Q: Which surface of the target does the binder cover?

A: The target is a bacterial DUF1844 domain-containing protein, possibly just one domain of it. The binder, a nanobody, covers a mostly helical face where leucines and a phenylalanine are bordered by charged residues. Structures and outcomes here are all computed, with each effect reflecting how a model rates the interface rather than any measurement.

Q: These are the sequences, numbered sequentially along each chain, without antibody numbering.

Target: MNEEMKNEEQKNSTEKKKEYKPPRFLELVLSVAAGALQALELGVPDKEGKKEKPNLELARYSIDMLELLRNKTNGNLEEEEERFMQEMLHQLRLRYVEAAKQSKEAK

Starting nanobody: QVQLQESGGGLVQAGGSLRLSCAVSGIPVSSTMNYWYRQAPGKQRELVAIIAKKGLAFYADSAKGRFTISRDNTKNTVYLQMDNLKPEDTAVYYCNAFTPKDSYWGQGTQVTVSS

Predicted complex (target, then binder):
Amino acid sequence: MNEEMKNEEQKNSTEKKKEYKPPRFLELVLSVAAGALQALELGVPDKEGKKEKPNLELARYSIDMLELLRNKTNGNLEEEEERFMQEMLHQLRLRYVEAAKQSKEAK
Amino acid sequence: QVQLQESGGGLVQAGGSLRLSCAVSGIPVSSTMNYWYRQAPGKQRELVAIIAKKGLAFYADSAKGRFTISRDNTKNTVYLQMDNLKPEDTAVYYCNAFTPKDSYWGQGTQVTVSS
Repeated sequence: MNEEMKNEEQKNSTEKKKEYKPPRFLELVLSVAAGALQALELGVPDKEGKKEKPNLELARYSIDMLELLRNKTNGNLEEEEERFMQEMLHQLRLRYVEAAKQSKEAK
Repeated sequence: QVQLQESGGGLVQAGGSLRLSCAVSGIPVSSTMNYWYRQAPGKQRELVAIIAKKGLAFYADSAKGRFTISRDNTKNTVYLQMDNLKPEDTAVYYCNAFTPKDSYWGQGTQVTVSS
């Protein structure tokens, strides 16, 4: 009787259970930023040149939520975390302004 | 089951280049937002680059102009091209795939840049 094959099947079944991995601060930031990213990239043309209107309201809301997070964590971040928050907000705001201009130009 | 496997790390001299690969299985990479982050010994994790579902990319200030994130949906793989490497880029590099329901990480690949 091959005990090893039975154990491997049971182990594999058990090992397929998803291990919980606690979130890190960076992943919280990315969770909040993701709404803005998704809303803004709607206006990016696909391979066939087709594009949708960016969701500027959702983008604005998500950017404002990230700003709220920055304000509530002020003085409590590692230097690299603070720098990432600042850079993400800066880049999202630039992309928001560009998307808003393109929507007004009807292009 | 979703799995991510990083590869392409190694030892390189300052000024050199490496291309990291993140092979994704169990989920179409086209349905995810993907990012690379890194962690040097004794430091916190630092975001390097993000690519959104339709290809909009962001870069940390430390990576801007030197690194390029890309994705090949037919190979289900995310890449990080790293040029003009510096000793301060030495770290373990991790890829991630993010969806509204979950976040998946790889085990990392070591990049060591000698001066």

Each candidate is compared with the template, the best design so far. What does Lys54Phe in CDR2 do?

A: It is predicted to weaken binding. Lys54 lies against the target's Glu41 and hydrogen-bonds to it through the backbone. With phenylalanine, no reliable pose emerges, perhaps because a rigid ring suits this acidic spot less than a flexible, positive chain.

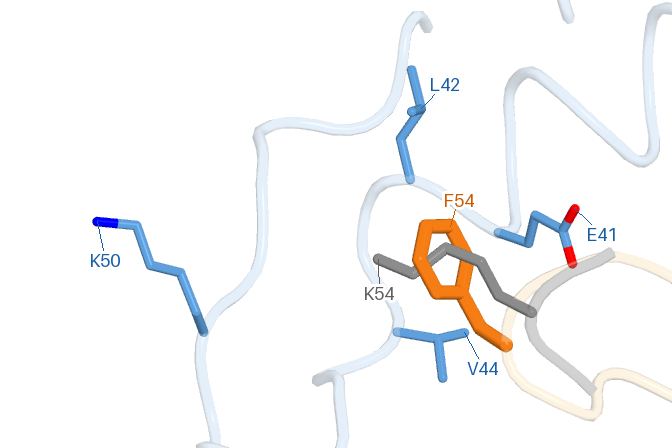
Lys54Phe overlaid on the earlier pose near target Glu41 and Val44, with the old side chain gray, the new one orange and target residues blue. Only one of the repeated predictions is pictured each time, with dashes for its possible hydrogen bonds; the discussion ignores those that don't recur across predictions.

Q: What about Phe58Leu, also in CDR2?

A: Predicted affinity increases, and this becomes the template. Leucine keeps the ring's contacts with the target's Leu37, Leu92 and Arg95, though not Gln91. The binder's Ile50 now reaches target Met88, and its Asp61 hydrogen-bonds to Gln91, so a smaller hydrophobe may let the surfaces settle closer.

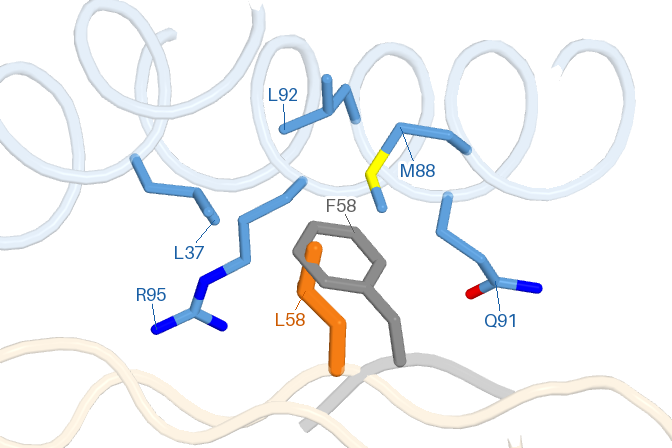
Phe58Leu beside target Leu37, Met88, Gln91, Leu92 and Arg95.

Q: And Met33Phe in CDR1?

A: Predicted binding is about the same. Phenylalanine retains methionine's contacts with the target's Ala34 and Leu37 and adds Gln38. Lost contacts with target Met88 and Ser31 may offset that gain.

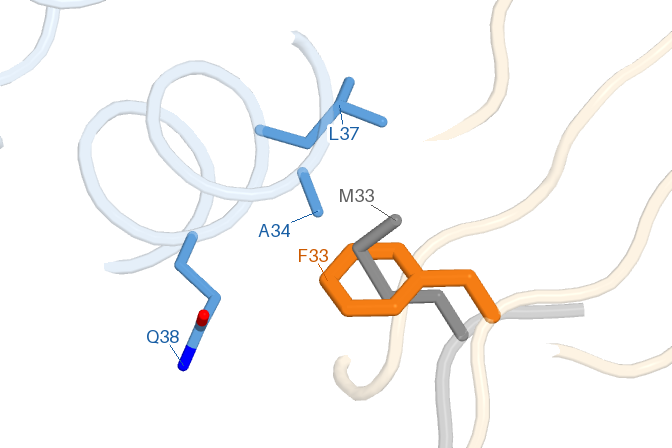
Met33Phe with target Ala34, Leu37 and Gln38.

Q: How does Tyr35Asp in CDR1 fare?

A: It is predicted to bind much worse. Tyrosine rests on the target's Leu30, whereas aspartate leaves the model without a dependable pose. Its short side chain may hold a charge too near this nonpolar patch.

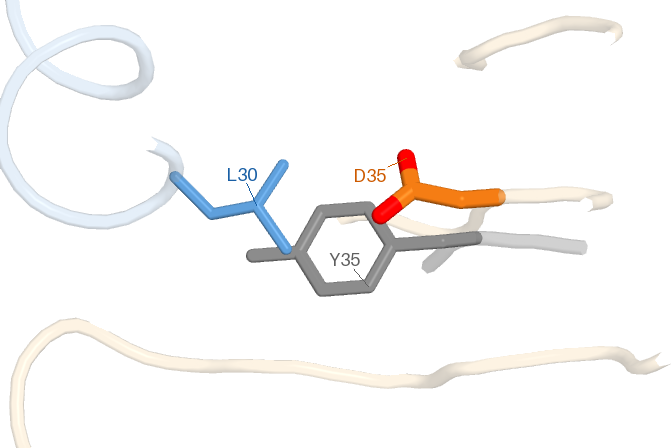
Tyr35Asp near target Leu30.

Q: And Tyr35Glu?

A: The predicted effect is neutral. Glutamate only grazes the target's Leu30, but the pose shifts and the binder's Leu47 takes up that contact. Neither losing the ring nor adding charge explains aspartate's result alone, then; glutamate's extra length may help accommodate the charge.

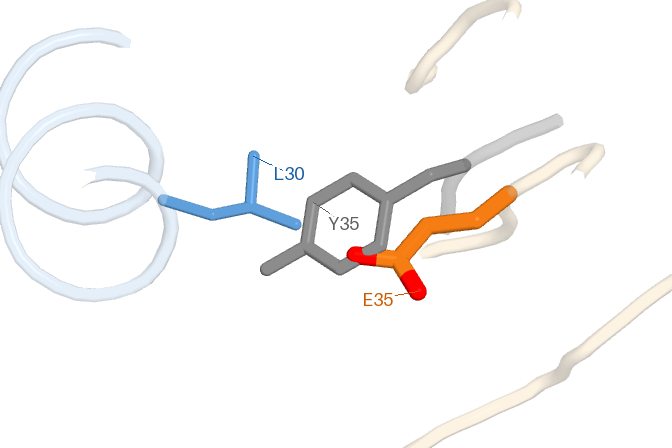
Tyr35Glu near target Leu30.

Q: What happens with Leu56Gly in CDR2?

A: Predicted affinity decreases sharply. Leucine nestles among the target's Leu40, Glu41, Val44 and Arg95. Glycine has no side chain to fill that space and may loosen the loop, and the model cannot place the binder with confidence.

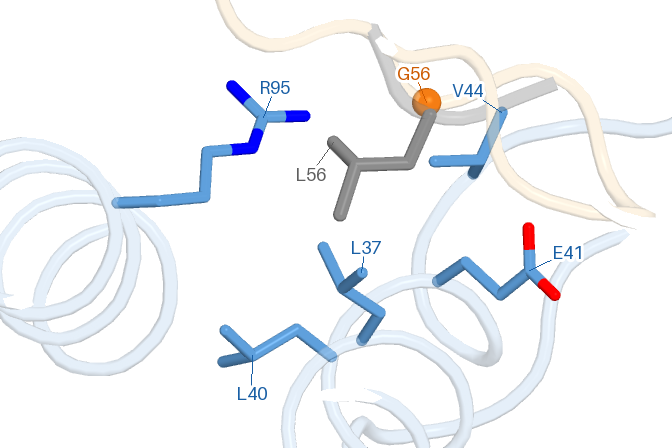
Leu56Gly overlaid on the earlier pose, with target Leu37, Leu40, Glu41, Val44 and Arg95.

Q: What about Leu56Met?

A: Predicted affinity holds steady. Methionine preserves leucine's contacts and also touches the target's Leu37. A flexible hydrophobe of similar size seems to serve equally well, and the template keeps leucine.

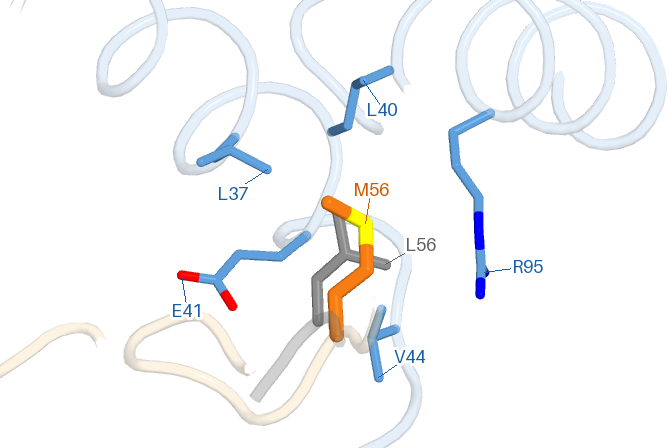
Leu56Met among target Leu37, Leu40, Glu41, Val44 and Arg95.

Q: What does Tyr59His in CDR2 do?

A: It is predicted to strengthen binding and joins Phe58Leu in the template. Both residues hydrogen-bond to the target's Gln91 through their backbone. The binder's neighboring Leu58 gains contact with Gln91, suggesting an indirect benefit.

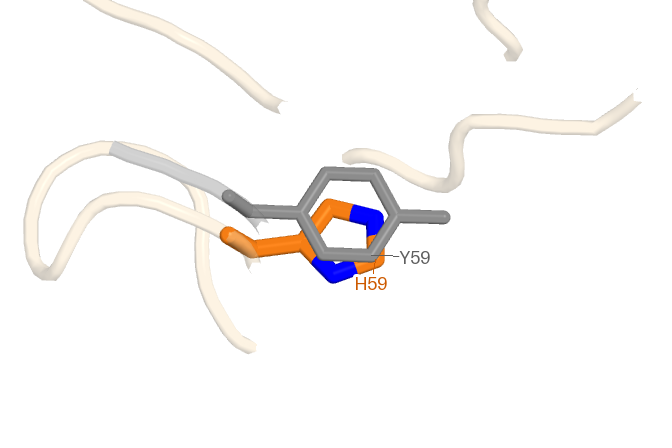
Tyr59His, with no target residue close enough to be drawn.

Q: And Leu56Trp?

A: The predicted effect is strongly negative. Tryptophan still touches the target's Leu37, Glu41 and Arg95, but loses Leu40, Val44 and the backbone hydrogen bond to Glu41. The pose shifts, and the binder's Tyr37 leaves target Leu26 and Phe84. The double ring is probably too bulky here.

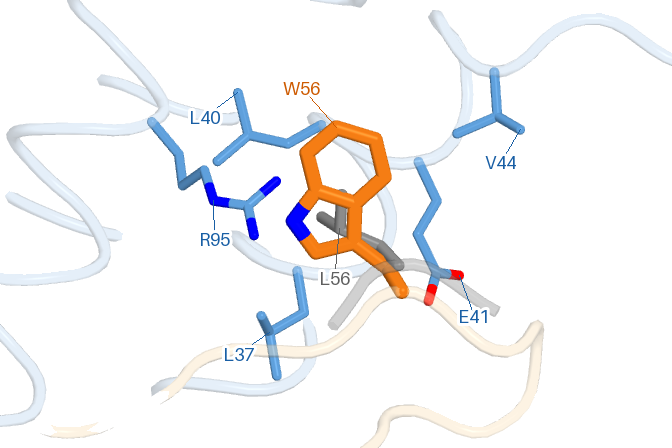
Leu56Trp with target Leu37, Leu40, Glu41, Val44 and Arg95.

Q: How does Lys54Val compare?

A: It is predicted to diminish binding greatly. The nanobody adopts a different pose, with valine against the target's Phe84 instead of Glu41. Like phenylalanine, valine lacks the charge and flexibility that seem to suit this turn.

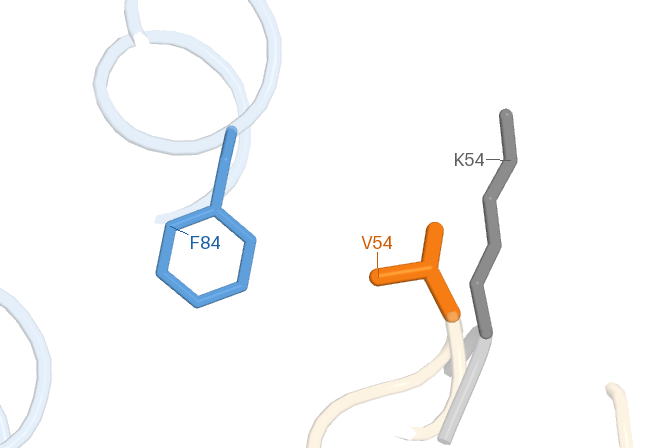
Lys54Val near target Phe84, with the old binder overlaid on the new pose.

Q: What about Ile50Ser in CDR2?

A: This candidate is predicted to bind worse. Isoleucine touches the target's Met88, while serine makes no lasting contact, and the binder's Leu56 loses its hydrogen bond to target Glu41. A small polar residue likely leaves a gap over the hydrophobic face.

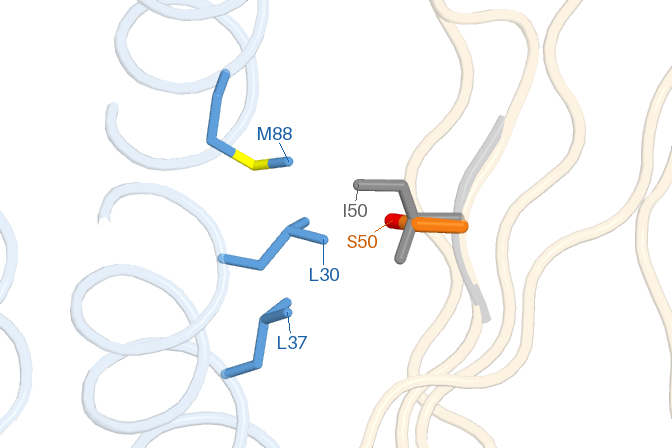
Ile50Ser with target Leu30, Leu37 and Met88.

Q: And Ala52Asn in CDR2?

A: Predicted affinity decreases steeply. Alanine just brushes the target's Leu37 and Glu41, whereas asparagine ends up against Phe84 and Glu87 in another pose. The original arrangement may lack room for a larger, polar group.

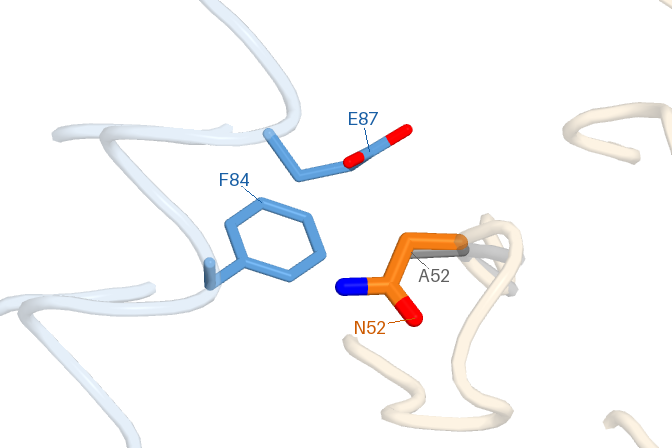
Ala52Asn near target Phe84 and Glu87, with the old binder overlaid on the new pose.

Q: What does Gly55Trp in CDR2 do?

A: It is predicted to weaken binding severely. Glycine's backbone hydrogen-bonds to the target's Glu41, and tryptophan yields no trustworthy pose. The turn may need glycine's conformational freedom, its small size, or both.

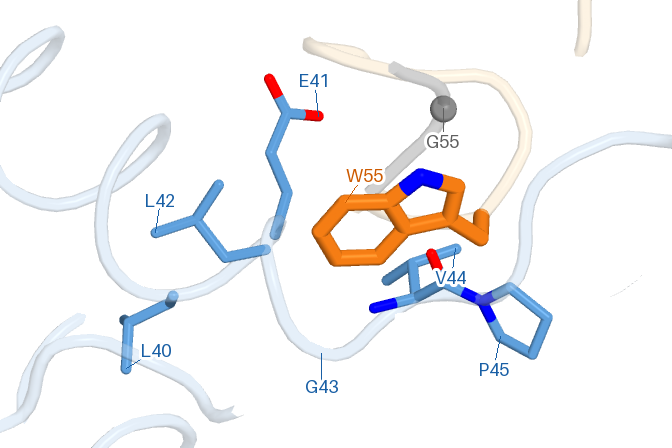
Gly55Trp overlaid on the earlier pose, with target Leu40 through Pro45.

Q: How about Leu58Ile?

A: Predicted binding is essentially unchanged, so leucine stays. Isoleucine keeps the target's Leu37 and Gln91 but gives up Leu92 and Arg95. A compact hydrophobe seems to matter more than its exact branching.

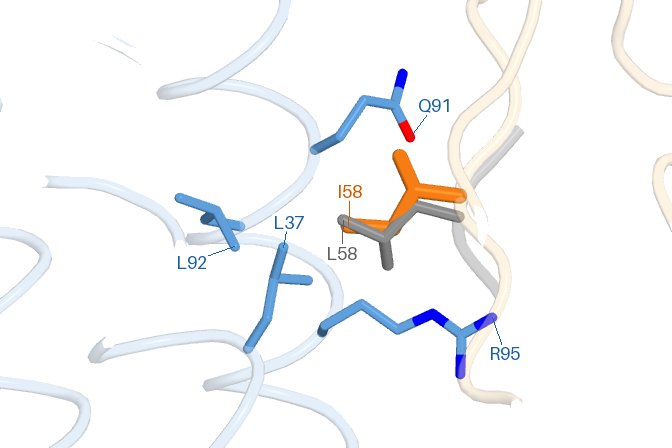
Leu58Ile with target Leu37, Gln91, Leu92 and Arg95.

Q: And Ala57Tyr in CDR2?

A: The predicted effect is negligible. Although the pose shifts and contacts are traded elsewhere, the hydrogen bond to the target's Arg95 survives. It comes from the backbone, which may explain why a larger side chain is tolerated.

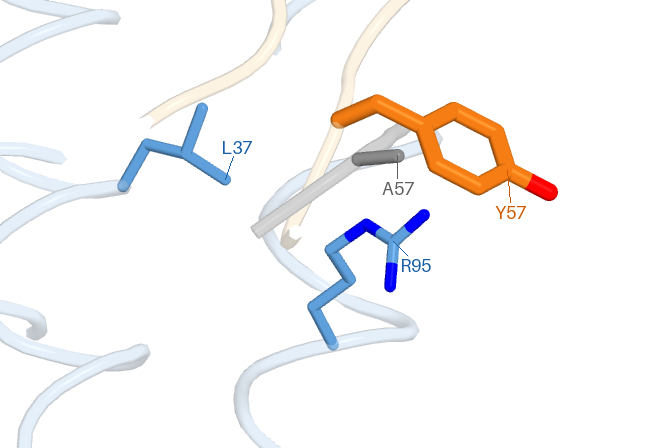
Ala57Tyr near target Leu37 and Arg95.

Q: What happens with Leu56Ala?

A: It is predicted to bind far worse. Alanine touches only the target's Glu41, losing the hydrogen bond to it along with contacts to Leu37, Leu40, Val44 and Arg95. Taken with glycine, methionine and tryptophan, this points to a site sized for a medium hydrophobe.

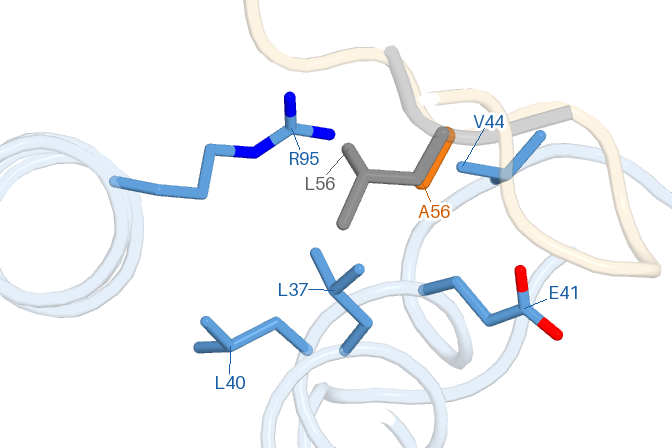
Leu56Ala with target Leu37, Leu40, Glu41, Val44 and Arg95.

Q: And Leu58Gln?

A: Predicted affinity decreases. The binder takes another pose, where glutamine hydrogen-bonds to the target's Arg24 and lies against Leu26, Leu30 and Phe84. Its amide is presumably a poorer match for leucine's site between target Leu37 and Leu92.

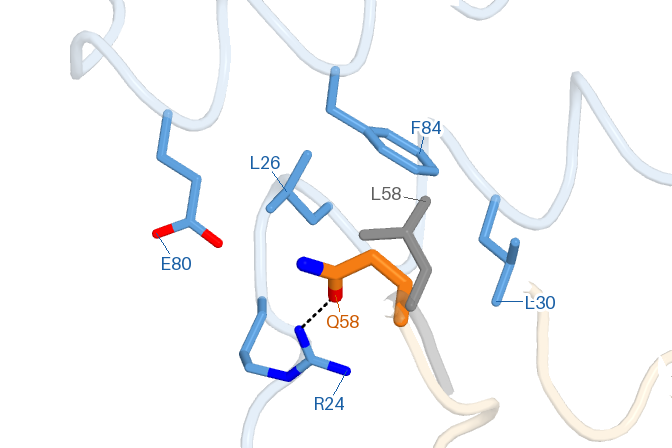
Leu58Gln near target Arg24, Leu26, Leu30 and Phe84, with the old binder overlaid on the new pose.

Q: What about Ser103Ile in CDR3?

A: It is predicted to diminish binding. Serine hydrogen-bonds to the target's Glu27 and, through its backbone, to Lys21. Isoleucine makes no persistent contact, plausibly because it lacks a hydroxyl for this charged edge.

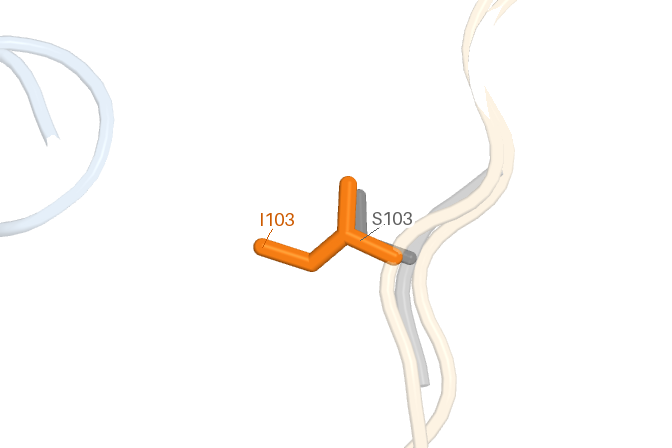
Ser103Ile with the old binder overlaid on the new pose and no target residue close enough to be drawn.

Q: And Phe98Arg in CDR3?

A: It is predicted to boost binding and becomes the template. Phenylalanine lies against the target's Glu27, Leu30 and Ser31, while arginine scarcely reaches Leu30. The pose shifts, and the binder's Gln44 gains a hydrogen bond to target Arg24. That rearrangement may help, but arginine's own contacts do not explain the gain.

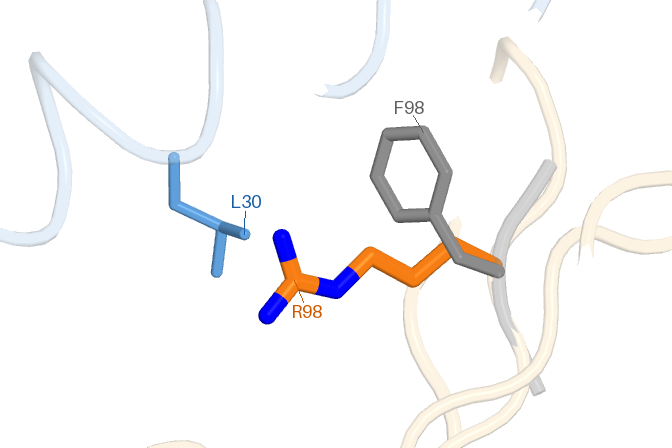
Phe98Arg near target Leu30, with the old binder overlaid on the new pose.

Q: Which design is best overall?

A: Phe58Leu+Tyr59His+Phe98Arg is predicted to bind far better than the starting nanobody, and its interface is modelled with confidence.

Final nanobody: QVQLQESGGGLVQAGGSLRLSCAVSGIPVSSTMNYWYRQAPGKQRELVAIIAKKGLALHADSAKGRFTISRDNTKNTVYLQMDNLKPEDTAVYYCNARTPKDSYWGQGTQVTVSS

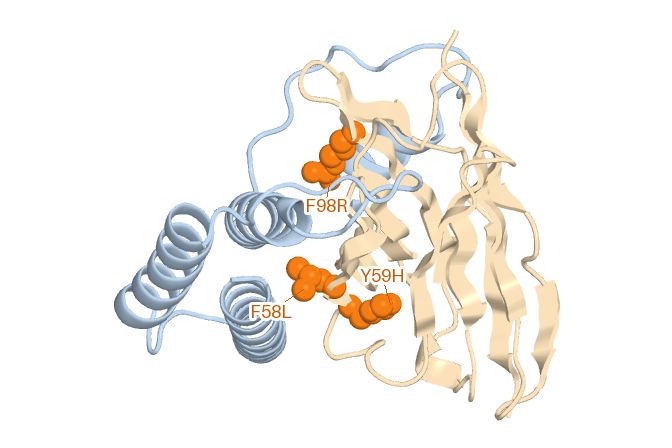
The final complex, with the target pale blue, the binder pale orange and the side chains that differ from the start as orange spheres.

Q: What does this target want from a binder?

A: The predictions favor an interface carried by CDR2. Medium hydrophobes suit the target's face around Leu37, Leu40, Met88 and Leu92: binder Ile50, leucine or methionine at 56, and leucine or isoleucine at 58. Keeping Ala52, Lys54 and Gly55 preserves a turn whose backbone hydrogen-bonds to target Glu41.

The binder's His59 and Arg98 are favored, apparently indirectly, and Ser103 is preferred over isoleucine. Its framework also contributes, with Leu47 against target Leu30 and Phe84, and Asp61 and Lys64 forming salt bridges to target Arg83 and Glu87. Binder positions 33 and 57 tolerate the aromatics tried.

The predictions argue against tiny or very bulky residues at 56, polar ones at 50 and 58, larger ones at 52 and 55, hydrophobic replacements for Lys54, and aspartate at 35.